# A nanobody interface with a Pedobacter DUF6265 family protein

The starting design was a 119-residue nanobody (VHH), modelled with CDR2 and CDR3 against the strands and adjoining loops of a DUF6265 family protein from Pedobacter. All structures and effects on binding described here came from computation, not experiment.

Target: MKMKGNLFVVCKLFMMVSSQLAYSQSKVEKEFEKLEWLVGKWERTNSKPGQSGYEEWAKVTPTKITGKGVTLKGKEIVFLEELEINIQGDEIFYNVKISGEPEPVSFKFTSISNKDFVCENAAHDFPKKITYQKKGKNVTAIVSGNGQVLLYEFSPSTRRTN

Starting binder: QVQLQESGGGLVQAGGSLRLSCAASGIILDNFNLAWYRQTPGKQRERIAIISFFVLDQYVDSVKGRFTISRDDAKNTMYLQMNSLIPEDTAVYYCNLGPFGRARGKTFWGRGTQVTVSS

Residues are numbered sequentially along each chain, not by an antibody scheme. CDR2 made backbone hydrogen bonds to target N46, K48 and Q51, and its D57 formed a salt bridge with K48. In CDR3, P99 rested on target F126 and F100 on target F79, while R102 reached in among hydrophobic side chains to pair with target E55 and E81. Each variant was compared with its parent, the best design up to that point.

## The CDR2 backbone

Applied together, S52N and L56I were predicted to benefit binding. Binder position 52 kept its backbone hydrogen bond to target K48, and position 56 its backbone pairing with target N46, so the contacts did not explain the gain. Both substitutions were carried forward.

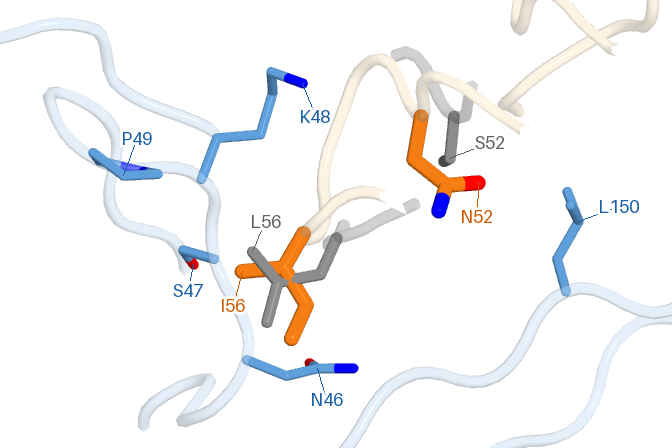
S52N and L56I near target N46, S47 and K48, with old side chains gray, new ones orange and target residues blue. Dashes in these pictures mark polar contacts in a single prediction; some don't hold up in repeat predictions, and the text doesn't count them.

## CDR3 between target F79 and I98

When the binder took on A103G, the result was a predicted loss of binding. The alanine methyl had rested on target I98, whereas glycine only brushed its surroundings, and binder D57 also lost its salt bridge to target K48. Either change may have mattered in this parent, which kept its alanine.

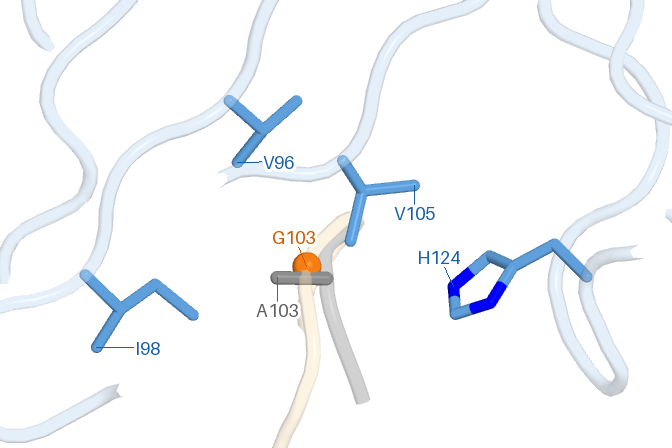
A103G beside target V96, I98, V105 and H124.

F100W made modelled binding weaker. Tryptophan still lay against target F79, but its backbone hydrogen bond to target Y152 disappeared, as did that from binder F53 to target Q51. The larger ring found no additional partner and may have fitted less well, so phenylalanine stayed.

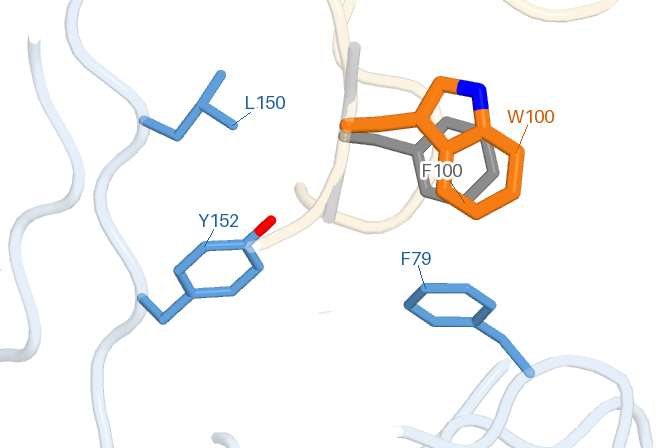
F100W with target F79, L150 and Y152.

The computed effect of R102I on binding was a reduction. Isoleucine retained hydrophobic contact with target Y94, V96 and I130, but gave up the salt bridges to E55 and E81 and the hydrogen bonds to Y94 and Y132. This pocket apparently suited arginine, whose long aliphatic stem ends in a positive charge, and R102 was kept.

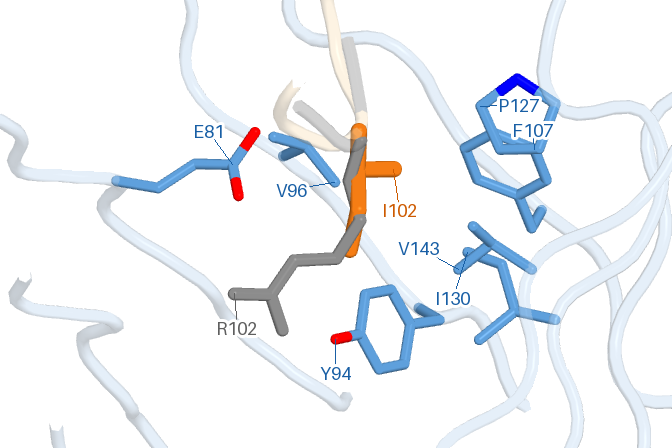
R102I among target E81, Y94, V96 and I130.

## CDR2 at target R44 and Y152

With F54D in place, the binder was expected to hold the target more tightly. Phenylalanine had packed against target R44, T71, F79 and Y152. Aspartate left F79 but added a salt bridge and a backbone hydrogen bond to R44, plus a hydrogen bond to Y152. A carboxylate probably made better use of these polar neighbours than a ring could, and this variant became the parent.

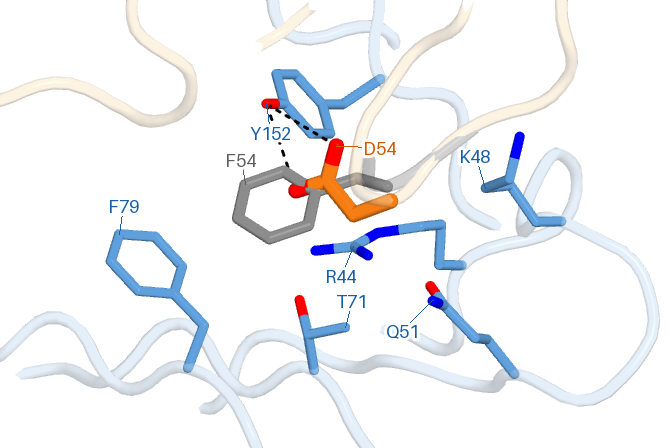
F54D with target R44, T71, F79 and Y152.

## CDR3 around target E81

Applied to this parent, A103G was predicted to be roughly neutral. Contact with target I98 was again lost, but the backbone hydrogen bond that position 103 now made to target E81 survived, and binder R102 regained contacts with target Y132 and V143. The methyl therefore seemed dispensable in this setting, though the parent was retained.

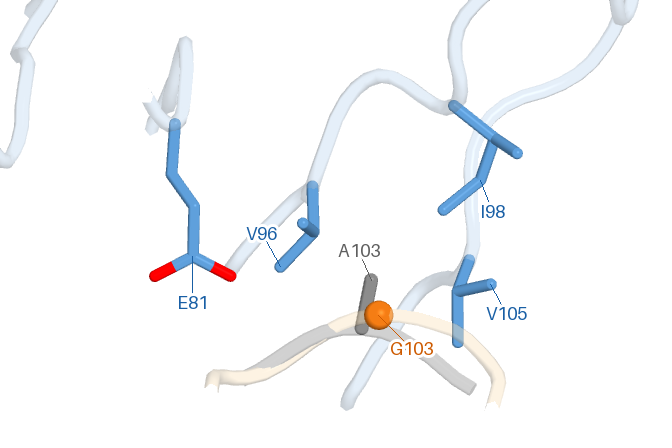
A103G near target E81, V96 and I98.

Giving the binder A103T resulted in little change in modelled binding. Threonine kept the backbone bond to target E81 and the contact with I98, and added packing against F79 and E81. The extra contact brought no evident benefit, and the substitution was not adopted.

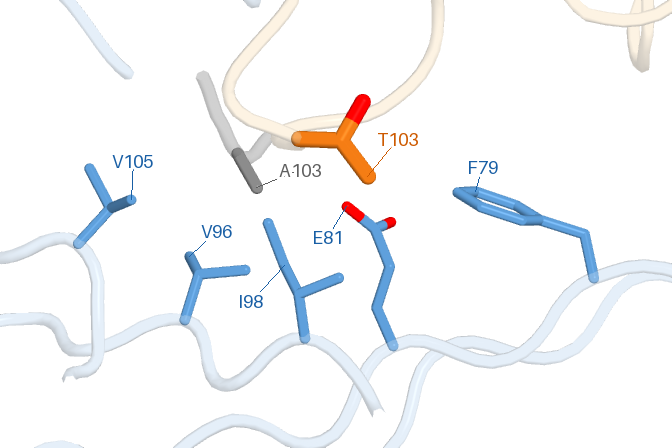
A103T beside target F79, E81 and I98.

Together, D54E and R102F made predicted binding weaker. Glutamate preserved the salt bridge to target R44 and the hydrogen bond to Y152, but lost the backbone bonds to R44 and K48. Phenylalanine sat among the pocket's hydrophobic residues, with no charge to offer target E55 and E81. The cost could not be divided between the substitutions, and both were dropped.

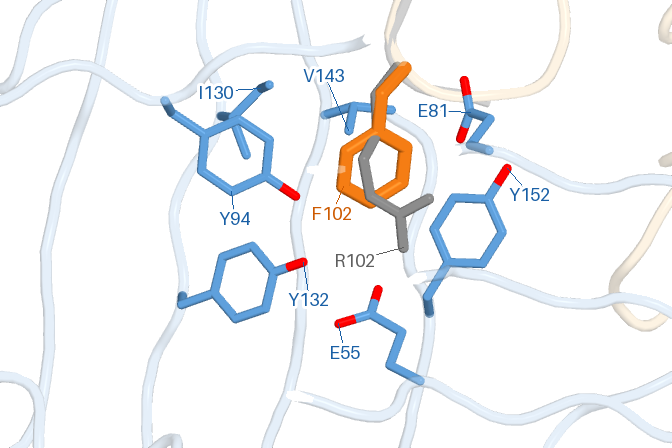
R102F among target E55, E81, Y94, I130 and Y132.

## The flanks of CDR3 and CDR2

The effect of T107M on computed binding was an improvement. Binder T107 had made no consistent contact, whereas methionine lay against target F126 and Q148. Its longer, flexible side chain probably reached surface that threonine could not, and it was carried forward.

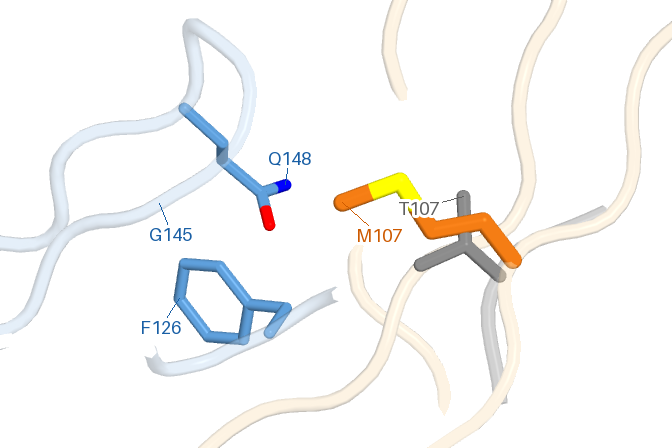
T107M with target F126, G145 and Q148.

Once V55I and A103G were combined, the binder was predicted to bind more tightly. Isoleucine packed against target N46 and Y152, as valine had. Glycine exchanged contact with target I98 for backbone hydrogen bonds to E81 and H124. Elsewhere, binder Y37 gained a hydrogen bond to target Q148, and binder R104 a salt bridge to target E101. Both substitutions were kept. A103G had not helped alone in earlier parents, but V55I was never tested separately, so neither could take the credit.

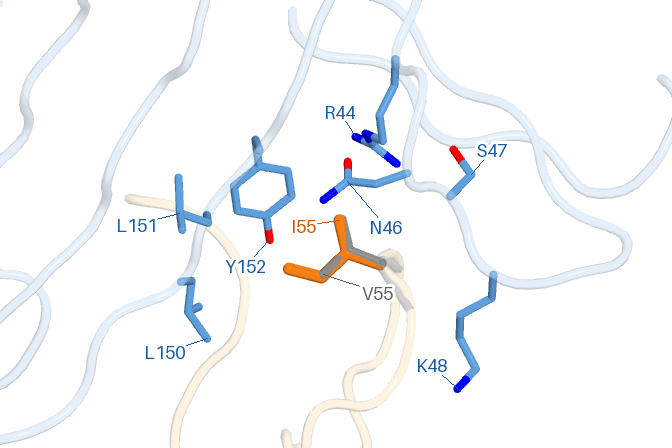
V55I near target N46, K48 and Y152.

## CDR3 from target F79 to F126

The pair R102N and G105R was predicted to be strongly detrimental to binding. Asparagine hydrogen-bonded to target Y94 but lost the salt bridges to E55 and E81 and some of the packing. Binder R105 paired with target E101, where glycine had only grazed the H124–F126 loop. The loss was consistent with the pocket needing arginine, although G105R may have contributed. Neither was kept.

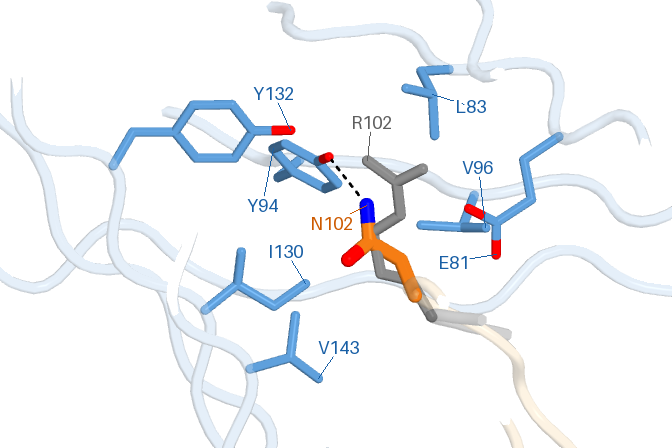
R102N among target E81, L83, Y94 and Y132.

When the binder took on R104G, the result was a modelled improvement in binding. This removed packing on target I98 and the salt bridge to target E101, leaving only faint contact around H124. Binder R102 gained packing on target Y152 but lost its E81 salt bridge, Y94 hydrogen bond and V96 contact. The contacts did not account for the gain, though glycine may have let the loop settle more comfortably. This variant became the parent.

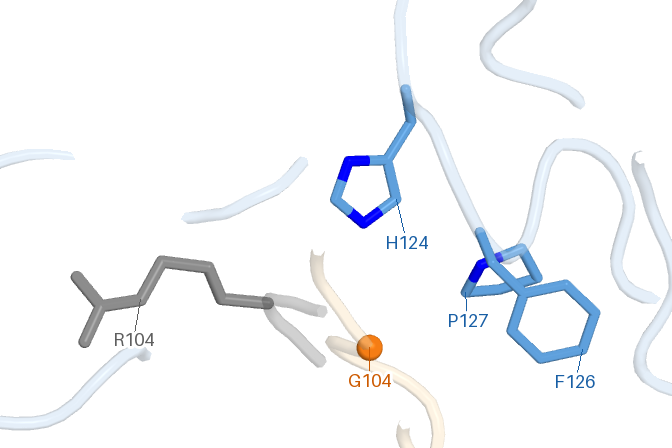
R104G near target H124, F126 and P127, with the old binder laid onto the new pose.

F100G with G101P made predicted binding much weaker. Position 100 lost nearly all contact with target F79. Proline packed against F79 and Y152 instead, but binder R102 lost its backbone bond to target E81. Removing the ring, stiffening the loop, or both could have been responsible, and the pair was rejected.

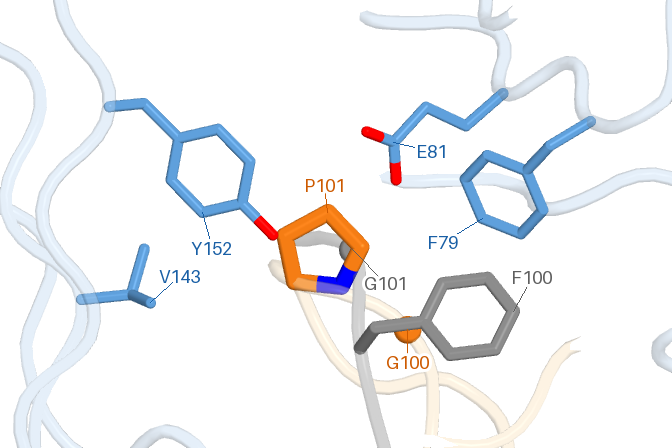
F100G and G101P with target F79, E81, V143 and Y152.

The combined effect of F100W and G105I was a large reduction in computed binding. Tryptophan stayed on target F79 and this time made a backbone bond to Y152. Isoleucine lost the backbone pairing that binder G105 had by now formed with target F126, and binder G103 lost its bond to target H124. Bulk at 105 may have displaced the loop, but F100W had already been unfavorable alone. Both were discarded.

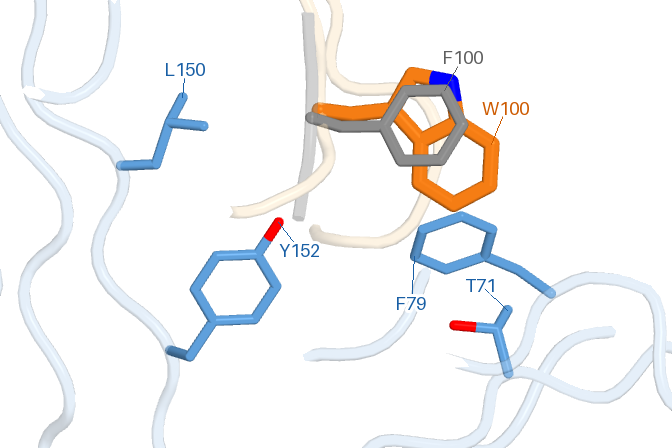
F100W beside target T71, F79 and Y152.

## The aromatic positions of the starting CDR2

With the reversion D54F, the binder was expected to hold the target more loosely. The ring regained packing on target T71 and F79 but gave up the hydrogen bonds to R44 and Y152. This supported a preference for aspartate, which stayed, even though its R44 salt bridge was absent from this parent.

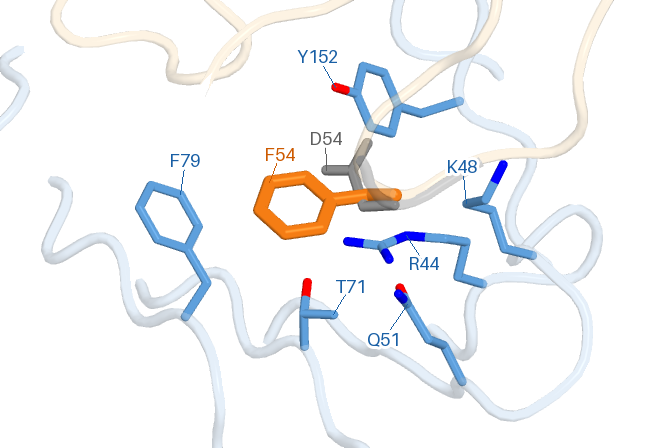
D54F with target R44, T71, F79 and Y152.

Applied to the same parent, F53R was predicted to be detrimental. The backbone bond to target Q51 persisted and arginine found no salt-bridge partner. Binder D54 lost its contacts with target Y152, and binder R47 its hydrogen bond to target Q148, while binder I50 and N52 gained contacts. The cost may thus have come from a shift in seating, and F53 was retained.

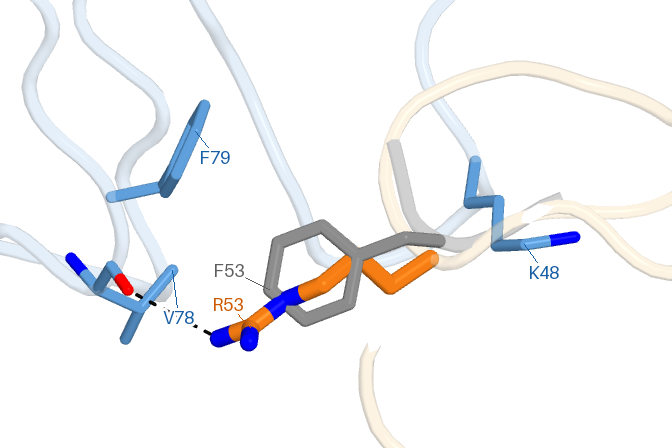
F53R near target K48, V78 and F79.

## What the target favors

The best design carried S52N, F54D, V55I, L56I, A103G, R104G and T107M. It had a confidently modelled interface and was predicted to bind far better than the start.

Final binder: QVQLQESGGGLVQAGGSLRLSCAASGIILDNFNLAWYRQTPGKQRERIAIINFDIIDQYVDSVKGRFTISRDDAKNTMYLQMNSLIPEDTAVYYCNLGPFGRGGGKMFWGRGTQVTVSS

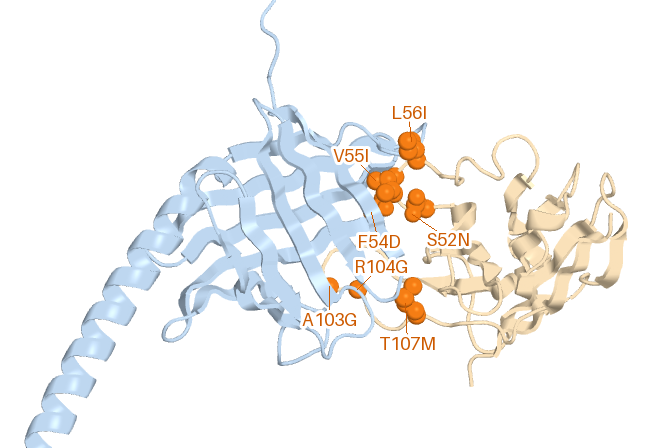
The final complex, with the target pale blue, the binder pale orange and side chains that differ from the start as orange spheres.

The predictions favored arginine at binder 102, supplying both packing and charge to the pocket lined by target E55, E81, Y94 and I130. They also favored aspartate at 54 beside target R44 and Y152, phenylalanine at 100 on target F79, and methionine at 107 against target F126 and Q148. CDR2 backbone bonds to target N46, K48 and Q51 and the salt bridge from binder D57 to K48 held one side, while framework Y37 and R47 engaged target G147–V149.

Glycines at binder 103 to 105 appeared to suit backbone bonding to target E81, H124 and F126, although the value of G103 depended on context. The predictions argued against uncharged residues at 102, tryptophan at 100, phenylalanine at 54 and arginine at 53. Large side chains at 105, and glycine at 100 with proline at 101, also looked unfavorable, but were tested only in paired substitutions.